Scientist: The target is the organic solvent tolerance-like N-terminal domain-containing protein from the PVC group.

Target sequence: MKKLLFILMVAGVCLGQTQDLLVGMEVSGFRVPDYDDQGQLRAQLYGERAKVLENGEVQITNLKIEMYKDGEVAMTVFSPHCFFNKDSRQAHSEGRVLIESGLMTIVGRGFTWSAEAGRFEILHDSKVLVKEAAKTNMKELEL

Starting binder: DEEEKEDAKEEAKLLKKLLEERIAEKEKNDGSKPLKVEVELFEREEGGKPHAILKLTFIFDDEPWIDIYIRFNQ

The predicted pose of the binder on its target:
Amino acid sequence: MKKLLFILMVAGVCLGQTQDLLVGMEVSGFRVPDYDDQGQLRAQLYGERAKVLENGEVQITNLKIEMYKDGEVAMTVFSPHCFFNKDSRQAHSEGRVLIESGLMTIVGRGFTWSAEAGRFEILHDSKVLVKEAAKTNMKELEL
Amino acid sequence: DEEEKEDAKEEAKLLKKLLEERIAEKEKNDGSKPLKVEVELFEREEGGKPHAILKLTFIFDDEPWIDIYIRFNQ
């Protein structure tokens, strides 16, 4: 099943007058791919709703970020709410966050993300769960 | 204080050990390129009070992929 890959042109010309014309615009079921320098899919950002705010940020509801390696999802991030700054290509949130990978699950409250820098930071109430199939080492690290 | 720093060091060591064991199991079973995770503990001053920060660096084929910073709540 191929979905039409639609490049969301929220960023291209994000100067004040353009942003004023887009304020209040709302998109449902959007998807934004992110590619590395070799053209390989590095991440995909999904949202149920995206709304352009007066300050120029994009408010995203029910965020999911899939982070790819070798054509497979290696890490997935979920949050009910975030703000994306298209000028800096960074996201931030005061909401809950869950990071799921094959190695561990991380939960917390509040985050920042820079797709370009490959950096994610969880700000409060962090817990790390490491699962091992062959052991009873269900470790919850409360950070 | 010193007790909190020692607790954070022990938690970071435990996390590192568990992650290395998990990676080794995955590498044996999967046969794909190995994922590695480096665990670092350092301090960062916030609001005039030092906080311990756990940095997880995910690495594929000896190339850094993503950093996850986790703040200790104490």
């Amino acid at each position: 099943m191929k979905k039409l890959l639609f490049i969301l042109m929220v960023a291209g010309v994000c100067l004040g007058q353009t942003q004023d014309l887009l304020v209040g615009m709302e998109v449902s079921g959007f998807r934004v791919p992110d590619y590395d320098d070799q053209g390989q899919l590095r991440a995909q950002l999904y949202g149920e709703r995206a709304k352009v705010l007066e300050n120029g940020e994009v408010q995203i509801t029910n965020l999911k970020i899939e982070m790819y390696k070798d054509g497979e999802v290696a890490m997935t991030v979920f949050s009910p709410h975030c703000f994306f700054n298209k000028d800096s290509r960074q996201a931030h949130s005061e909401g809950r966050v869950l990071i799921e990978s094959g190695l561990m699950t991380i939960v917390g409250r509040g985050f920042t993300w820079s797709a370009e820098a490959g950096r994610f930071e969880i700000l409060h109430d962090s817990k790390v769960l490491v699962k091992e199939a062959a052991k009873t080492n269900m470790k919850e690290l409360e950070l | 204080d010193e007790e909190e720093k020692e607790d954070a060091k022990e938690e970071a060591k435990l996390l590192k050990k568990l992650l290395e064991e998990r990676i080794a199991e995955k590498e044996k079973n999967d046969g794909s390129k190995p994922l590695k995770v480096e665990v670092e503990l350092f301090e960062r001053e916030e609001g005039g009070k030092p906080h311990a920060i756990l940095k997880l660096t995910f690495i594929f084929d000896d190339e850094p992929w993503i950093d996850i910073y986790i703040r200790f709540n104490q």

Colleague: All the structures and binding effects here come from computer prediction, not from laboratory measurement.

Scientist: L19, in the binder's helix, only grazes the target's V130. Is the binder predicted to bind better with L19I?

Colleague: No, about the same. Isoleucine rests against the target's M104, but trading one similar hydrophobic residue for another seems to matter little here. The starting design remains the current lead.

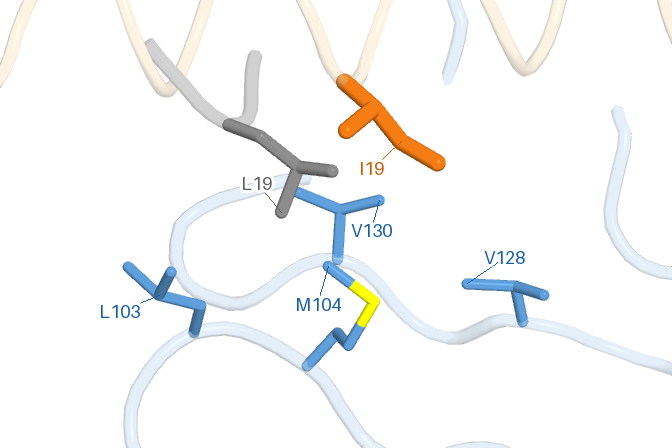
L19I near the target's L103, M104, V128 and V130, with the old side chain gray, the new one orange and target residues blue. Each close-up shows one of several predicted models, with close polar atoms joined by dashes; only those that persist from model to model count as bonds in the text.

Scientist: In the binder's second strand, L54 brushes the target's L143 and L56 meets its M104. Would an L54P, L56F variant lose grip?

Colleague: Yes, its predicted grip loosens drastically, and no reliable bound arrangement emerges. Proline may disrupt the strand, or phenylalanine may crowd its neighbors. Neither is kept.

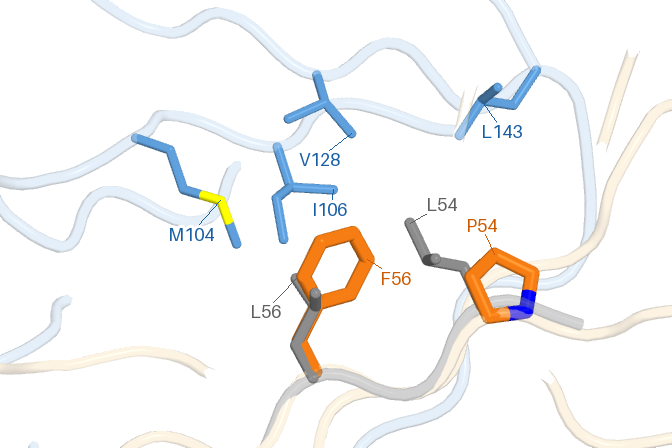
L54P and L56F with the target's M104, I106, V128 and L143.

Scientist: Y69, in the binder's third strand, lies against the target's R119 and E121, with backbone hydrogen bonds to F120 and I122. Could Y69L boost affinity?

Colleague: Yes, it is predicted to, and this becomes the current lead. Leucine keeps the same contacts, so they don't explain the gain. It may help the binder settle differently, since the helix's L14 and R22 now reach the target's L141 and K131.

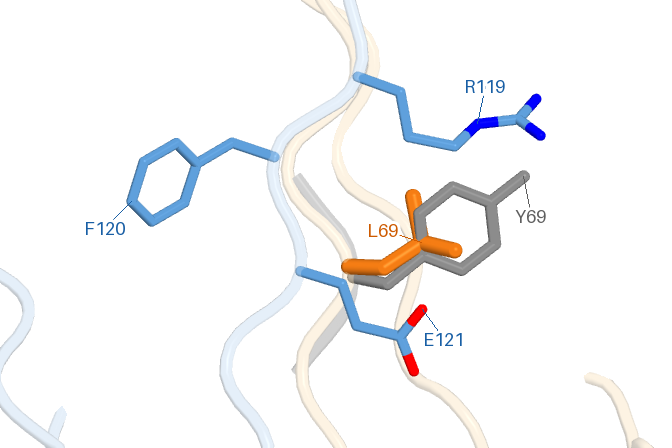
Y69L beside the target's R119, F120 and E121.

Scientist: On the helix, E11 touches the target's L143, and K26 skims its L103. Does binding improve with E11W and K26S?

Colleague: No, computed binding is about the same, so neither is carried forward. Tryptophan spans the target's L141 and L143, while serine makes no lasting contact. The effects may cancel, or both may be small.

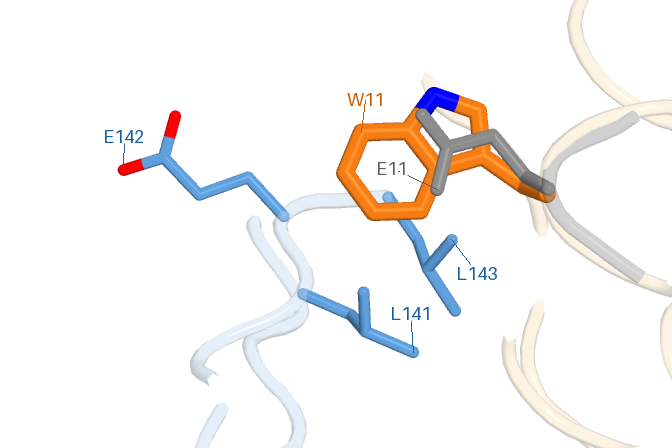
E11W near the target's L141, E142 and L143.

Scientist: In the current lead, L19 meets the target's M104 and V130, and L69 its R119 and E121. Would L19M with L69F weaken the grip?

Colleague: Yes, the modelled grip loosens, and the variant is dropped. Phenylalanine keeps leucine's contacts, but methionine comes away from the target, as do the binder's L14, L18 and R22. Poorer helix packing may be the cost, though either mutation could cause it.

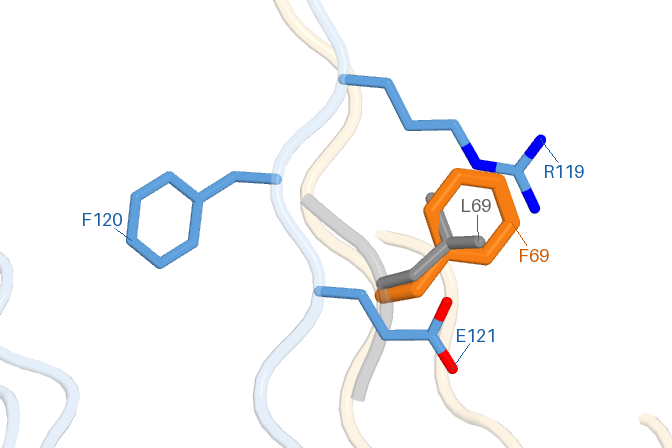
L69F beside the target's R119, F120 and E121.

Scientist: The helix's E25 touches the target's A133, and the second strand's F60 touches its K69. Could E25M with F60H strengthen binding?

Colleague: No, predicted binding stays level, and the current lead stands. Histidine keeps the K69 contact and hydrogen bonds to the target's D70, while methionine loses A133. Other contacts come and go, perhaps offsetting the new bond.

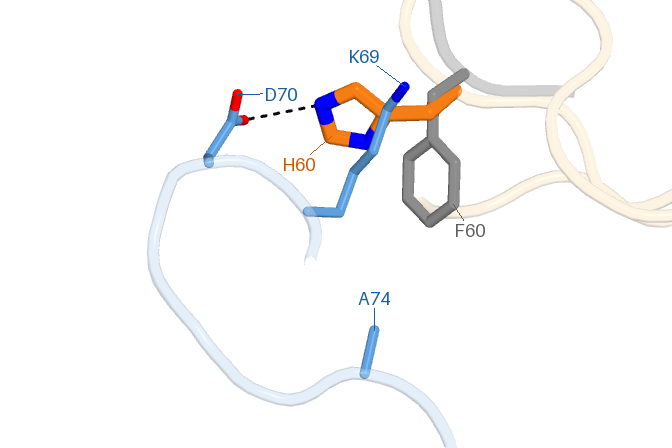
F60H near the target's K69, D70 and A74.

Scientist: The binder's I68 sits among the target's M75, I99 and F120, and L69 pairs with the backbone of F120 and I122. Do I68M and L69P give better binding?

Colleague: No, the prediction is far worse, and both are discarded. Methionine keeps isoleucine's partners, but the hydrogen bond to F120 disappears and the binder shifts. Proline has no backbone NH to donate, making it the likelier cause.

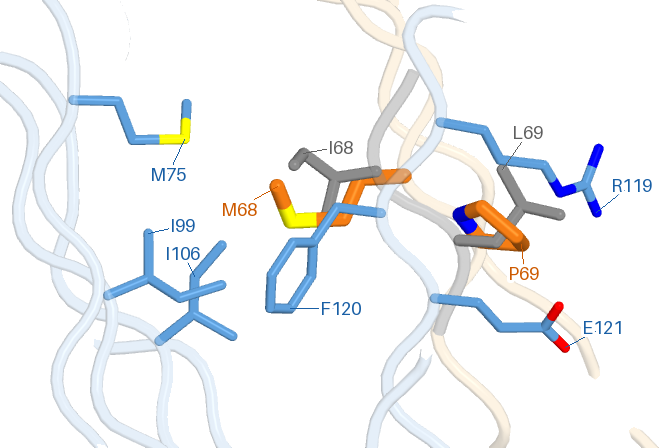
I68M and L69P with the target's M75, I99, I106, R119, F120 and E121.

Scientist: Take L19 again, against the target's M104 and V130, and F60, against its K69. Would an L19M, F60E variant lose its hold?

Colleague: Yes, its expected hold is much weaker, so it is set aside. Methionine retains only M104, and glutamate finds no steady partner. It may lose the ring's packing and be repelled by the target's D70, though its effect isn't isolated.

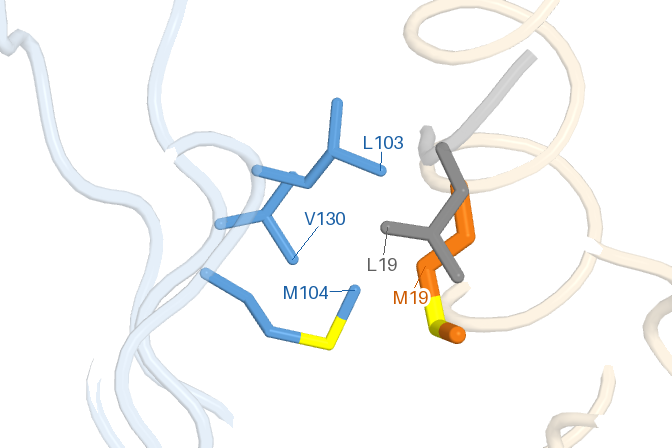
L19M near the target's L103, M104 and V130.

Scientist: Besides F60 on the target's K69, there is the third strand's I70 on its I106 and L143. Could F60W with I70L raise affinity?

Colleague: Yes, predicted affinity rises, making this the current lead. Tryptophan covers the target's K69, D70 and A74 and hydrogen bonds to D70, while leucine moves to I122 and S126 as the binder shifts. A broad ring with an NH plausibly suits that loop, but the credit can't be divided.

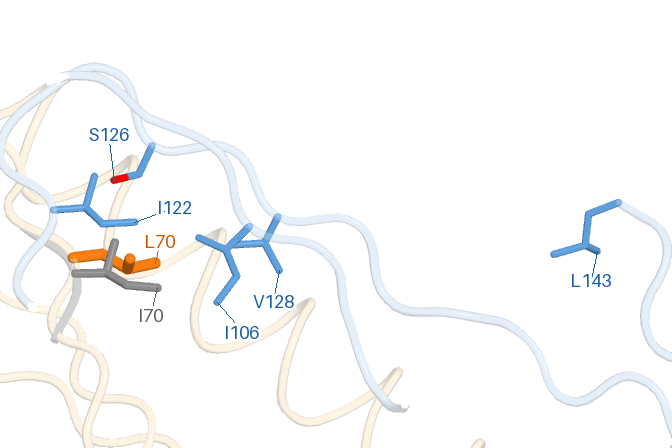
I70L among the target's I106, I122, S126, V128 and L143.

Scientist: The binder's L56 lightly touches the target's M104 and I106, and I68 nestles among M75, I99, I106 and F120. Is binding better with L56A and I68L?

Colleague: No, it is computed to be far worse, and neither stays. Alanine loses contact, leucine holds only F120, and the binder moves. Together they probably leave this hydrophobic patch poorly filled.

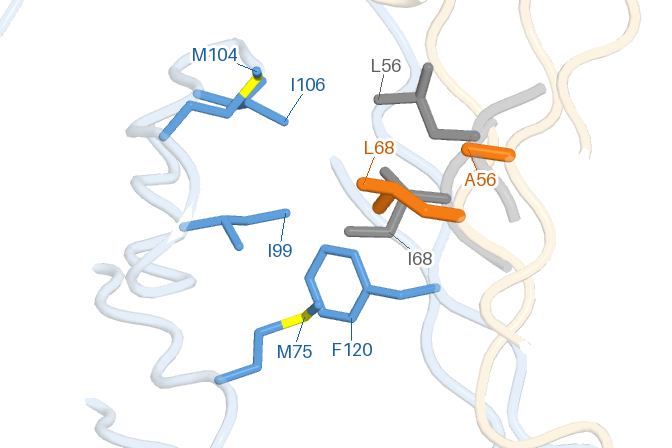
L56A and I68L with the target's M75, I99, M104, I106 and F120.

Scientist: On the helix, I23 meets the target's M104, while K26 touches L103 and hydrogen bonds to the backbone of K131. Would I23L with K26L loosen the grip?

Colleague: No, the predicted grip tightens, and this is now the current lead. L23 keeps M104, and L26 lies across the target's V130, K131 and A133. Nonpolar packing may outweigh losing both the hydrogen bond and the salt bridge from the binder's R22 to E132, though either mutation could contribute.

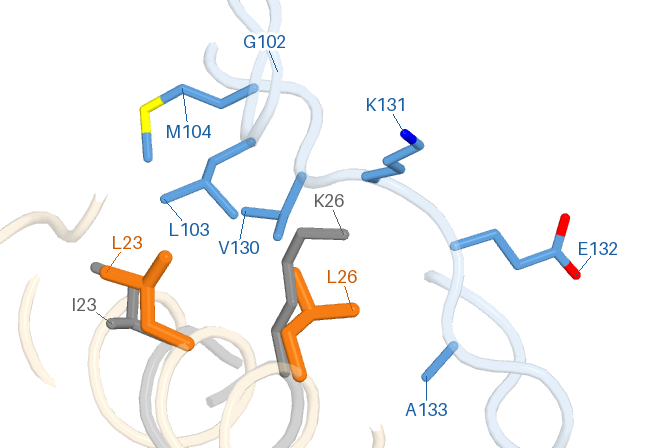
I23L and K26L with the target's G102, L103, M104, V130, K131, E132 and A133.

Scientist: That R22 leans on the target's V130. Could R22K boost binding?

Colleague: No, modelled binding stays level, so arginine remains. Lysine also leans on V130, suggesting that either long aliphatic stem serves.

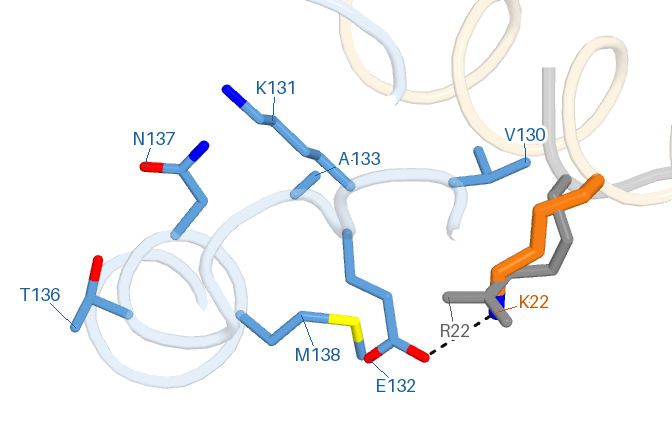
R22K near the target's V130, K131, E132, A133, T136, N137 and M138.

Scientist: The binder's L70 contacts the target's I122 and S126. Does it bind better with L70F?

Colleague: No, worse in the prediction, so leucine stays. The ring additionally reaches the target's I106 and V128, but the binder's L19 loses V128 and its R71 loses L123. The extra bulk may displace neighboring contacts.

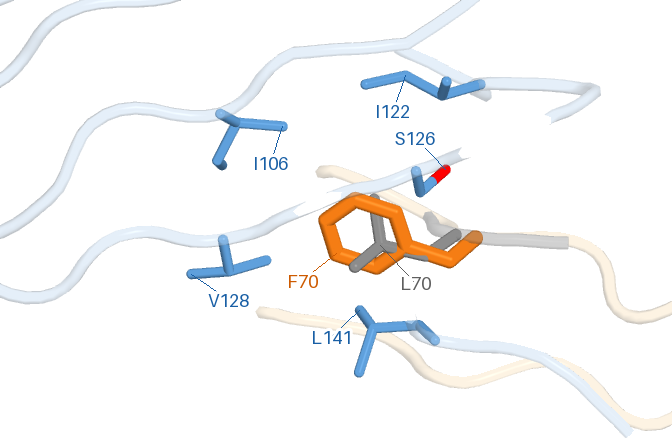
L70F among the target's I106, I122, S126, V128 and L141.

Scientist: With I68 in the patch around the target's M75 and F120, and L70 on its I122 and S126, would I68F plus L70H cost grip?

Colleague: Yes, the computed grip loosens greatly, and both are dropped. Phenylalanine keeps isoleucine's partners, while histidine hydrogen bonds to S126 but trades I122 for I106. The rings may crowd the interface, and polar histidine may be ill suited to its greasy surroundings.

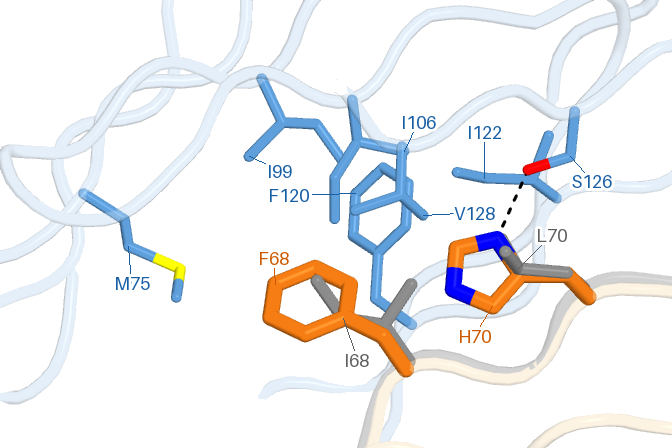
I68F and L70H with the target's M75, I99, I106, F120, I122, S126 and V128.

Scientist: In the third strand, I66 touches the target's M67 and M75, and L69 its R119 and E121. Could I66L with L69I increase affinity?

Colleague: No, they are expected to reduce it, so the current lead holds. Both positions keep their partners, and L66 adds the target's G118. However, the binder's R44 loses its salt bridge to E121, and its I68 leaves F120, which may account for the drop.

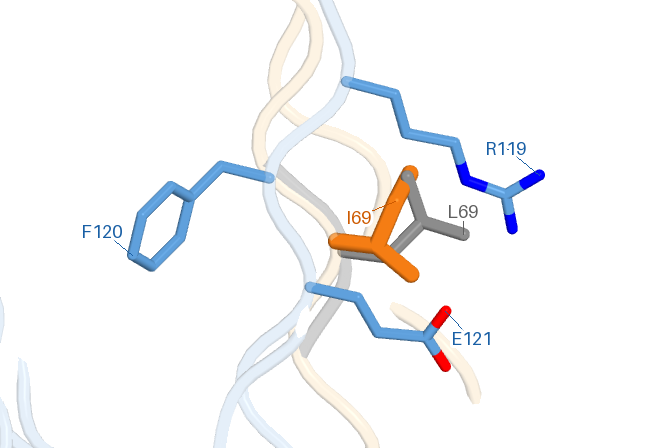
L69I beside the target's R119, F120 and E121.

Scientist: The helix's E11 now has no lasting target contact, while L69 still lies on R119 and E121. Is binding better with E11D and L69I?

Colleague: No, it is predicted to be worse, and neither is kept. Aspartate makes no steady contact either, and the bridge from the binder's R44 to the target's E121 again disappears. That points to L69I, whose branching near the backbone may disturb its surroundings, although it is never tried alone.

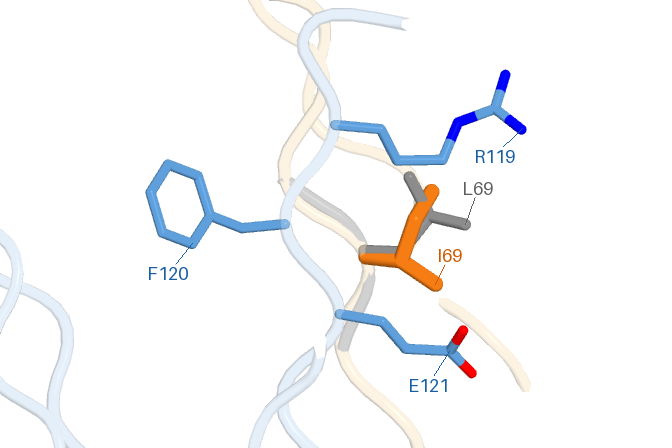
L69I with the target's R119, F120 and E121.

Scientist: The binder's E25 touches the target's A133, and W60 covers K69 and A74 while bonding to D70. Would an E25D, W60Q variant lose grip?

Colleague: Yes, the modelled grip loosens, and the current lead is unchanged. Aspartate falls away from A133, and glutamine retains only K69. Both smaller side chains probably cover too little of the target.

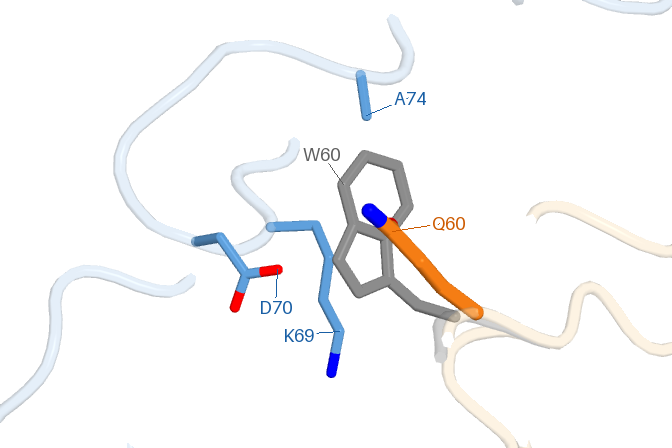
W60Q near the target's K69, D70 and A74.

Scientist: With E25 on the target's A133 and I66 on its M67 and M75, could E25Y plus I66A boost binding?

Colleague: No, they are predicted to reduce it, so both are left out. Tyrosine finds no stable partner, alanine only skims M67 and G118, and the binder's W60 loses its bond to D70. Alanine probably leaves a gap by the methionines, though tyrosine may share the blame.

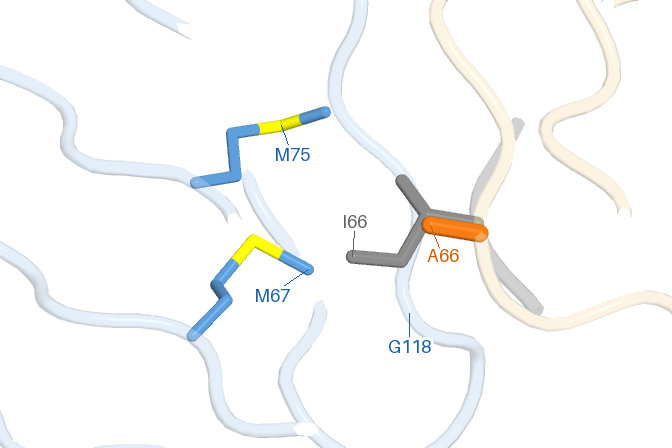
I66A near the target's M67, M75 and G118.

Scientist: Which design comes out best overall?

Colleague: The one carrying I23L, K26L, F60W, Y69L and I70L. It is predicted to bind far better than the start, with a confidently modelled interface.

Final binder: DEEEKEDAKEEAKLLKKLLEERLAELEKNDGSKPLKVEVELFEREEGGKPHAILKLTFIWDDEPWIDILLRFNQ

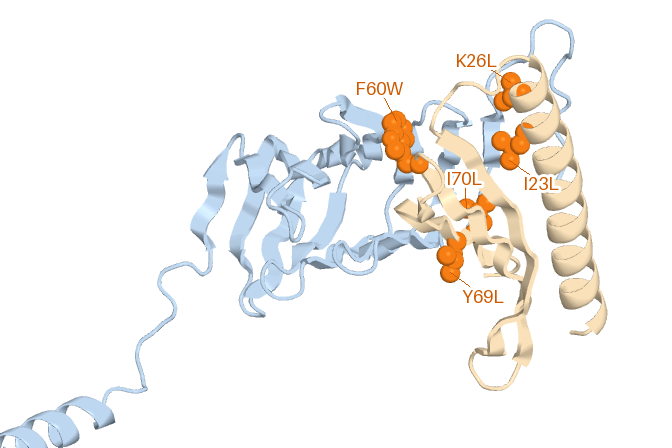
The whole final complex, with the target pale blue, the binder pale orange and the side chains that differ from the start as orange spheres.

Scientist: So what does this target want from a binder?

Colleague: The predictions favor a binder strand whose residues 67, 69 and 71 pair with the backbone of the target's G118, F120 and I122. Along it, they favor isoleucine at 66 and 68, against the hydrophobic patch around the target's M75, and leucine at 69 and 70. The binder's W65 and F58 also cover that patch, and its R44 and R71 form salt bridges with E121, though none of these is varied.

On either side, they favor tryptophan at binder position 60, by the target's K69 and D70, and helix leucines at 23 and 26, against its M104 and V130. They disfavor variants that put proline in the strands, rings at 70, isoleucine at 69, glutamate or glutamine at 60, or alanine at 56 or 66, although most of that evidence comes from paired mutations.